# Variants of a minibinder against a putative restriction endonuclease domain-containing protein

The starting design is a 64-residue minibinder that rests two helices and their connecting loop against its target, a putative restriction endonuclease domain-containing protein from Cyanophyceae. Every structure and change in binding described here is a computed prediction, not a laboratory measurement.

Target sequence, possibly a single domain of the protein: MSVQLSPHKFTVDDYGKMAEIGVLKAGDRVELIRGEIIEMSPIGTRHAATVARLINLFINRLGNRAIAWPQNSIQLGNNSQPQPDVTLLQPRDDFYATQHPQPQDIFLLVEVADTTLEGDRTIKIPLYAEHHIPEVWLVNLPENCLQVYRQPTATGYQIISQFYPGDTLSLQTFPDITINVNQILGTPPGV

Starting binder sequence: MSSRELVDKMLGTFISLKERIGSKTDDEIFEVMKKYLNEILGLNISDERFERLRREVEEELARR

Computed backbone of the complex, before any changes:
């Protein structure tokens, strides 16, 4: 039976100060979502391999056209600072050394889901839509597919597509870059 | 800030941290909370006062 209390809501500024003074440590694996400090799920080997494939793919195909931002914070308003698995950012000479990336800096945001699918779909995707992140990928490891969200509105994404091994897609911001879904999910069994 | 107001704030902060950061013990959560209240919010609560307030918070949590 849950206790009904009024949880404290943290700002991005308070969250940043907590990290600076060592109250929140890198090993705590937390993110700030709508004022709540939330622990991220442990990362398994399949999840880590997927992130590695995405980074290698994006660097090789995009070079200096974008900054690949692996497992690092972005800032969404005053109350959210998530850590997406991969983000593609507008190039910047300082590589964001002086501020967190914000929605206008983001071309693509990728979440890899192995045990966190419902949280990603019910909490994070709506958050990203509210902040007008132009394209979000949800790599659904349990179902071995890629879900793509485009055309954000205040109430969600208007275009939701699903891709399977063998399918191809292009990045919205870089339509010349065509990717086979197998490059993200890895080698199918028995191949 | 009155002791009652602090207990209420500590209750809210404990819930926010403990329910979302399940890998931390209660002791670790209260240490995070003490640093947050003192170093970020500037409340300058002594260790002795904090321990008394913590006992009140723990009693309230046990009643719920």

The binder's first helix lies along the target's N-terminal loop and reaches the strand running from target Glu36 to Glu39. The connecting loop hydrogen-bonds to the end of that strand, while the second helix covers a target helix bearing Asp14, Lys17, Met18 and Ile21. Both chains have an Ile21 and a Glu39, but every mutation below is in the binder. Each step is built on and compared with the baseline, meaning the best design up to that point.

1. What happens with tryptophan in place of Ser16 and lysine in place of Ile21? The variant is expected to be a weaker binder, and the starting design remains the baseline. Binder Ser16 hydrogen-bonds to the backbone of target His8, and binder Ile21 rests on target Val30 and Ile37. The variant cannot be placed reliably, so its contacts are unknown. A bulky ring near the target's backbone or a charge on a nonpolar patch could each be responsible.

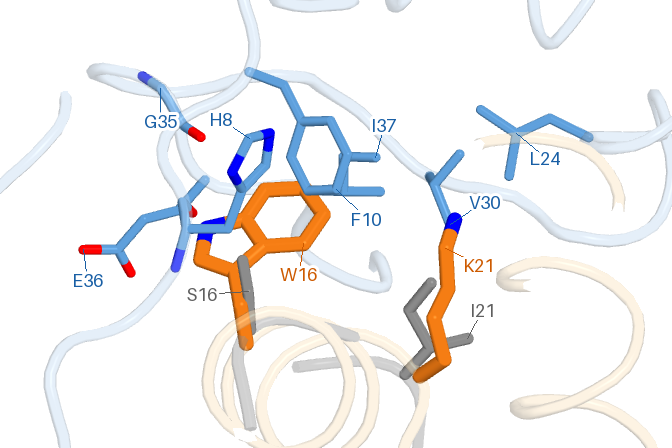
Tryptophan in place of Ser16 and lysine in place of Ile21, laid onto the earlier pose, with old side chains gray, new ones orange, and target residues including His8, Val30 and Ile37 blue. Here and below, any dashes link polar atoms that lie close in one sampled model; the text goes by what most predictions agree on, which may be fewer bonds.

2. How does the design fare with asparagine in place of Ser16? It is expected to bind about as well as the baseline, and serine stays. Asparagine is fairly small and polar, so in principle it could take over the hydrogen bond to the backbone of target His8. The variant's modelled position is too uncertain to show whether it does.

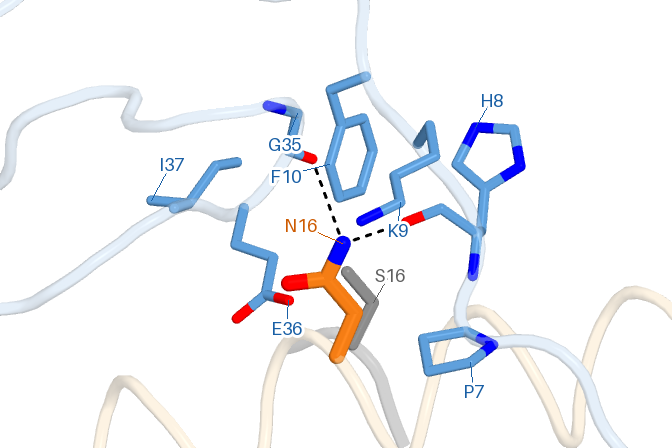
Asparagine in place of Ser16, near target Pro7, His8 and Phe10.

3. What comes of arginine in place of Lys35? This design is expected to be a stronger binder and becomes the baseline. Lysine, on the second helix, leans against target Val23. Arginine keeps that contact and adds a hydrogen bond to the backbone of target Ile21, although binder Ile15 loses touch with target Pro7. Arginine's guanidinium group is well suited to donating hydrogen bonds to backbone carbonyls, which plausibly accounts for the gain.

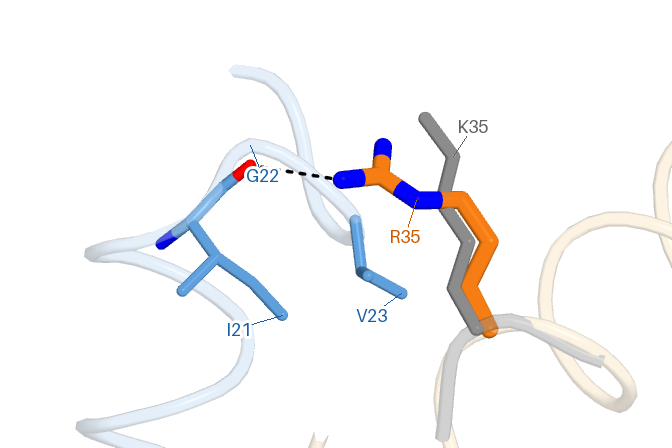
Arginine in place of Lys35, beside target Ile21, Gly22 and Val23.

4. What about arginine in place of Ile40? The result is expected to be a much weaker binder and is set aside. Binder Ile40 nestles against the target helix, touching Asp14, Lys17, Met18 and Ile21. With arginine, no dependable bound arrangement emerges. A long, charged side chain probably suits the nonpolar methionine and isoleucine there poorly, and it would also bring positive charge near target Lys17.

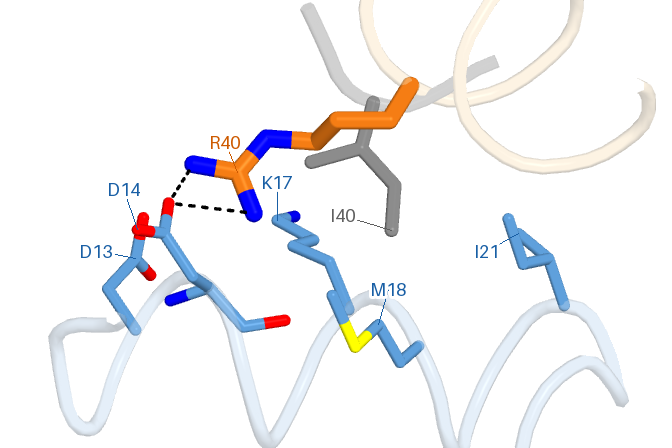
Arginine in place of Ile40, with target Asp14, Lys17, Met18 and Ile21.

5. What follows from aspartate in place of Ile40 together with isoleucine in place of Arg64? A much weaker binder is expected, so neither is kept. In the baseline, Ile40 meets the target helix and the C-terminal Arg64 lies against target Val3 and Leu5. The variant has no trustworthy placement. Burying a carboxylate beside target Met18 would probably be costly, in line with step 4, but the mutation at position 64 may contribute too.

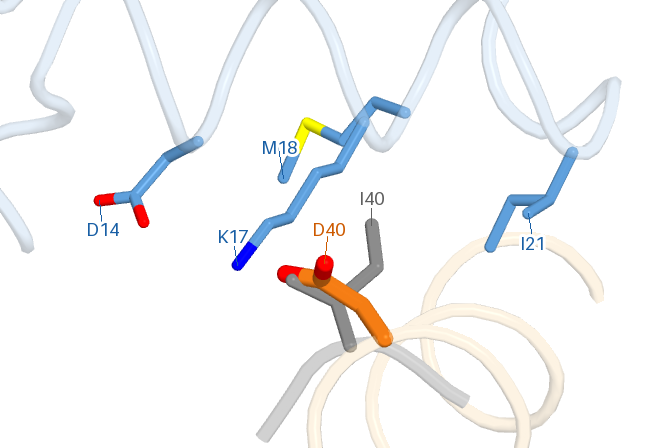
Aspartate in place of Ile40, with target Asp14, Lys17, Met18 and Ile21.

6. What is the effect of histidine in place of Ile21? The variant is expected to be a weaker binder, and isoleucine stays in the binder's loop. Both side chains touch target Val30, Ile37 and Glu39, and binder Ile15 even regains target Pro7, so the contacts alone do not explain the loss. A flat, polar ring may simply match the valine and isoleucine surface less well than an aliphatic side chain does.

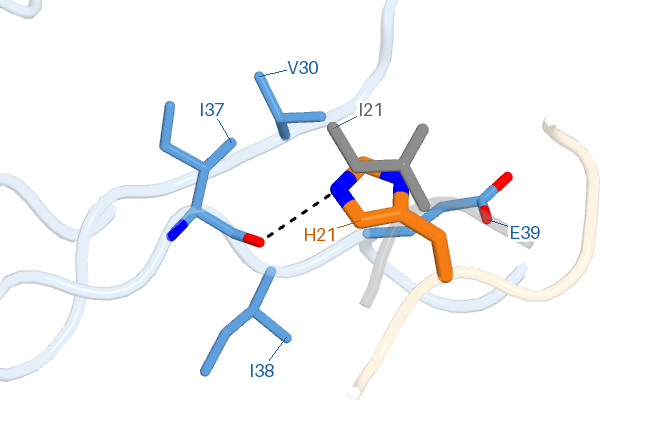
Histidine in place of binder Ile21, against target Val30, Ile37 and Glu39.

7. How do leucine in place of Ile15 and aspartate in place of Glu19 affect the design? Predicted binding is about the same, and the baseline stands. Binder Ile15 touches target Leu5, whereas leucine finds no lasting partner. Position 19 makes no consistent contact with either side chain, and elsewhere binder Ile21 slips off target Val30. These lost contacts appear to matter little in this variant.

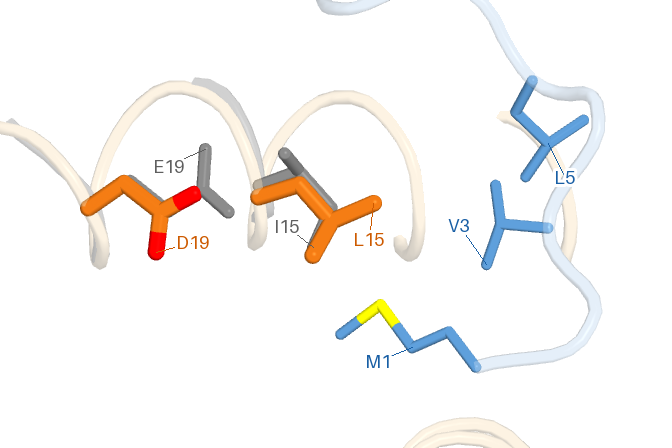
Leucine in place of Ile15 and aspartate in place of Glu19, with target Met1, Val3 and Leu5.

8. What does tyrosine in place of Ile40 do? It is expected to make a much weaker binder and is not carried forward. Isoleucine's fit against target Asp14, Lys17, Met18 and Ile21 gives way to a complex that cannot be modelled with confidence. Tyrosine is uncharged, so charge cannot be the whole story at this position. Taken together, the three replacements suggest a site that needs a compact, nonpolar side chain.

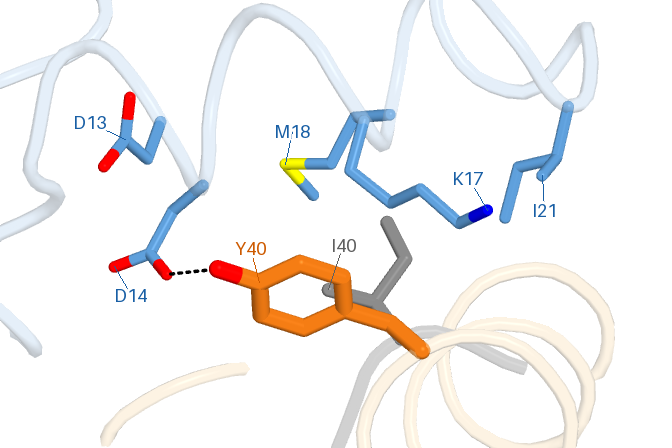
Tyrosine in place of Ile40, with target Asp14, Lys17, Met18 and Ile21.

9. How does tryptophan in place of Glu39 turn out? This variant is expected to be a weaker binder, leaving the baseline as it is. From the second helix, either side chain touches target Ile21. Binder Ser16 gains a contact with target Pro7, but binder Arg35 loses its hydrogen bond to the backbone of target Ile21. The large indole, one helical turn from Arg35, may push the arginine out of position.

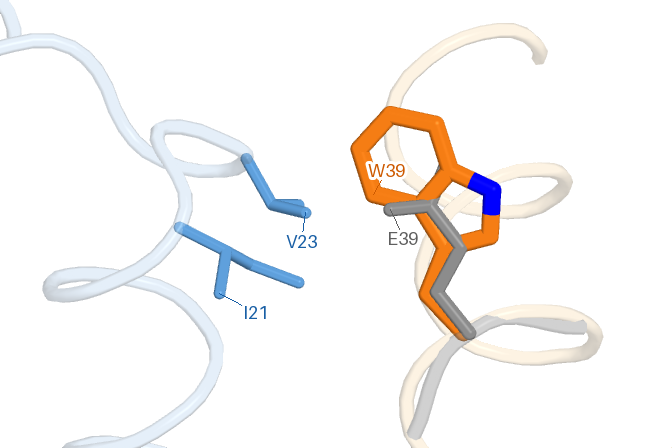
Tryptophan in place of binder Glu39, near target Ile21 and Val23.

10. And arginine in place of Glu39? The design is expected to be an equally good binder, and glutamate is retained. Arginine keeps the contact with target Ile21, and nothing else shifts at the interface. Since reversing the charge makes so little difference, this position seems to accept a flexible side chain of either sign more readily than a bulky ring.

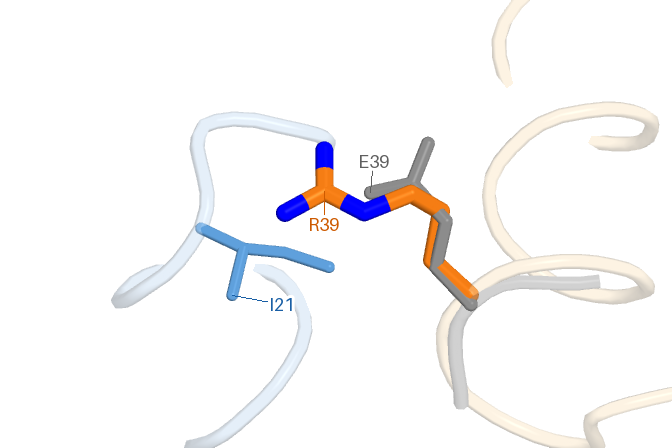
Arginine in place of binder Glu39, beside target Ile21.

11. What happens with asparagine in place of Arg20? The variant is expected to be a much stronger binder and takes over as the baseline. At the end of the first helix, arginine forms a salt bridge with target Glu36, which asparagine trades for a hydrogen bond. The contact with target Ile38 and the backbone hydrogen bond with target Glu39 persist, and binder Ser16 now touches target Pro7. These modest changes do not fully explain so large a gain. A shorter side chain may let the helix settle more easily against the strand.

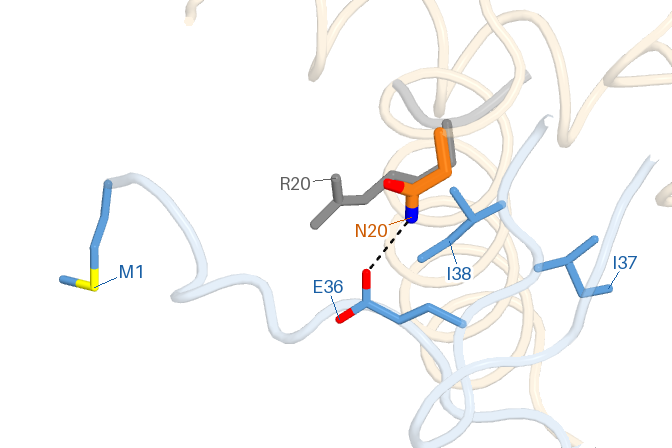
Asparagine in place of Arg20, with target Glu36, Ile37 and Ile38.

12. What results from isoleucine in place of Asn20 and threonine in place of Arg64? The pair is expected to give a much weaker binder and is dropped. In the baseline, Asn20 hydrogen-bonds to the target strand, while Arg64 bonds to the backbone of target Val3 and touches target Leu5. No reliable complex is predicted for the variant. Branched, nonpolar isoleucine could disturb the pairing with the strand, and threonine may be too short to reach, but the effects cannot be separated.

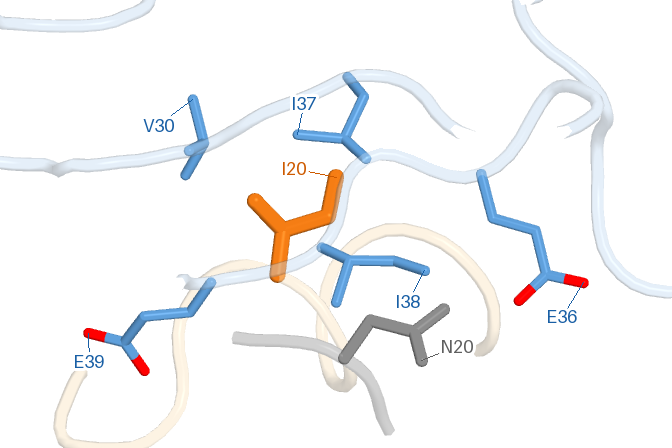
Isoleucine in place of Asn20, laid onto the earlier pose near target Glu36, Ile38 and Glu39.

13. How does leucine in place of Val32 compare? It is expected to bind about as strongly as the baseline, which keeps its valine. Both side chains reach from the second helix to target Val23, and binder Arg35 picks up a hydrogen bond to the backbone of target Gly22. There seems to be room for a slightly larger aliphatic group, though neither it nor the added bond brings a clear benefit.

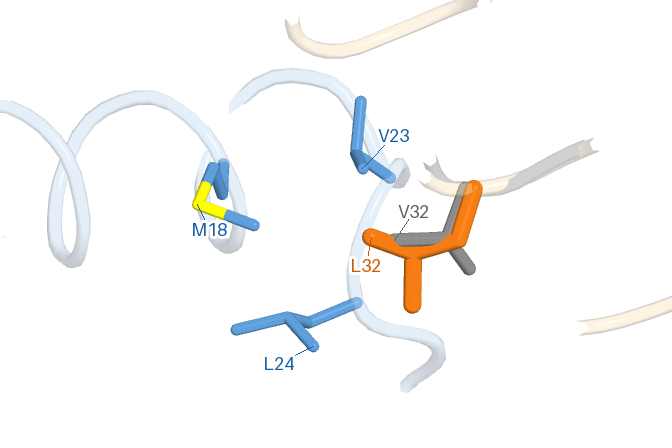
Leucine in place of Val32, near target Met18, Val23 and Leu24.

14. What comes of histidine in place of Gly22? A stronger binder is expected, and the mutation joins the baseline. This loop residue hydrogen-bonds through its backbone to target Glu39 both before and after, so the contacts offer no clear explanation. Histidine may restrict a loop that glycine leaves flexible, or lend some extra surface next to the glutamate.

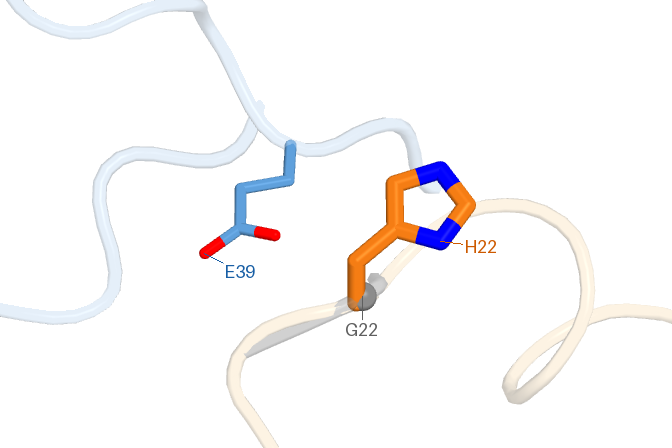
Histidine in place of Gly22, beside target Glu39.

15. What is the effect of tyrosine in place of Ser16? The design is expected to be a weaker binder, so serine remains. Tyrosine keeps the contact with target Pro7 and the hydrogen bond to the backbone of target His8, and it reaches target Glu36, but it no longer nestles against that histidine. Binder Gly12 also loses its backbone bond with target His8, binder Ile15 leaves target Pro7, and binder Leu17 leaves target Phe10. The ring appears to wedge the first helix away from the target's loop.

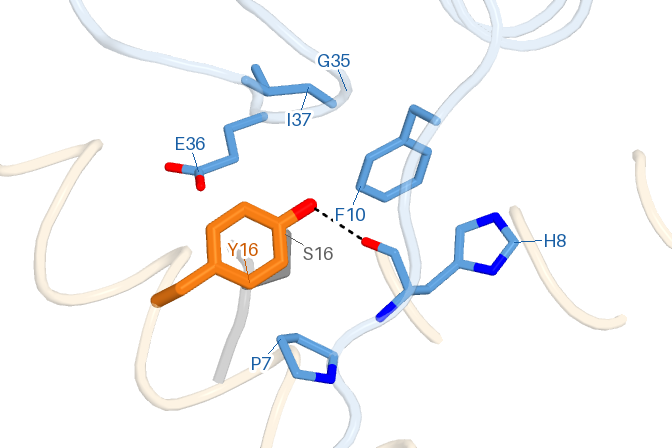
Tyrosine in place of Ser16, with target Pro7, His8, Phe10 and Glu36.

16. What about glycine in place of Asn20 with isoleucine in place of Val32? This variant is expected to be a stronger binder, and both mutations are kept. Glycine gives up the side-chain contacts with target Glu36 and Ile38 but preserves the backbone bond with target Glu39. Isoleucine touches target Val23 as valine does, and binder Leu17 loses contact with target Ile37. No new contact explains the gain. Glycine may ease the turn out of the helix, or isoleucine may fill its space better, but neither is tested alone.

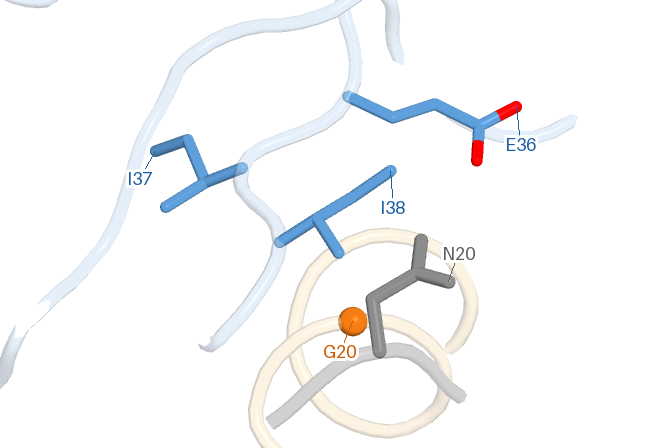
Glycine in place of Asn20, with target Glu36, Ile37 and Ile38.

The design from step 16 ranks highest in the series. It has a confidently modelled interface and is expected to be a much stronger binder than the start. It carries glycine in place of Arg20, histidine in place of Gly22, isoleucine in place of Val32 and arginine in place of Lys35.

Final binder sequence: MSSRELVDKMLGTFISLKEGIHSKTDDEIFEIMKRYLNEILGLNISDERFERLRREVEEELARR

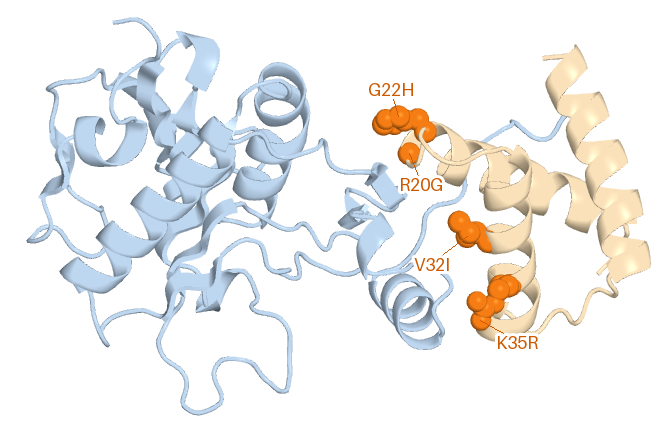
The whole final complex, with the target pale blue, the binder pale orange and the side chains that differ from the start shown as orange spheres.

Against this target, the predictions favor compact nonpolar side chains combined with hydrogen bonds to exposed backbone. Isoleucine is preferred at binder position 40, against target Met18 and Ile21, and at binder position 21, against target Val30 and Ile37. Position 16 suits a small polar residue that can bond to the backbone of target His8, and position 35 suits arginine, which reaches the backbone of target Ile21. Binder Tyr36, bonded to target His8 and Asp14, and binder Lys24, paired with target Asp28, appear in both the starting and final interfaces but are never varied.

Along the target strand, the predictions favor asparagine or glycine at binder position 20 and histidine at 22, with their backbone bonds to target Glu39 intact. Binder position 32 accepts several aliphatic side chains, and 39 accepts either charge. The choices to avoid in the binder are charged or aromatic residues at 40, polar ones at 21, large rings at 16 or 39, and probably long or beta-branched side chains at 20.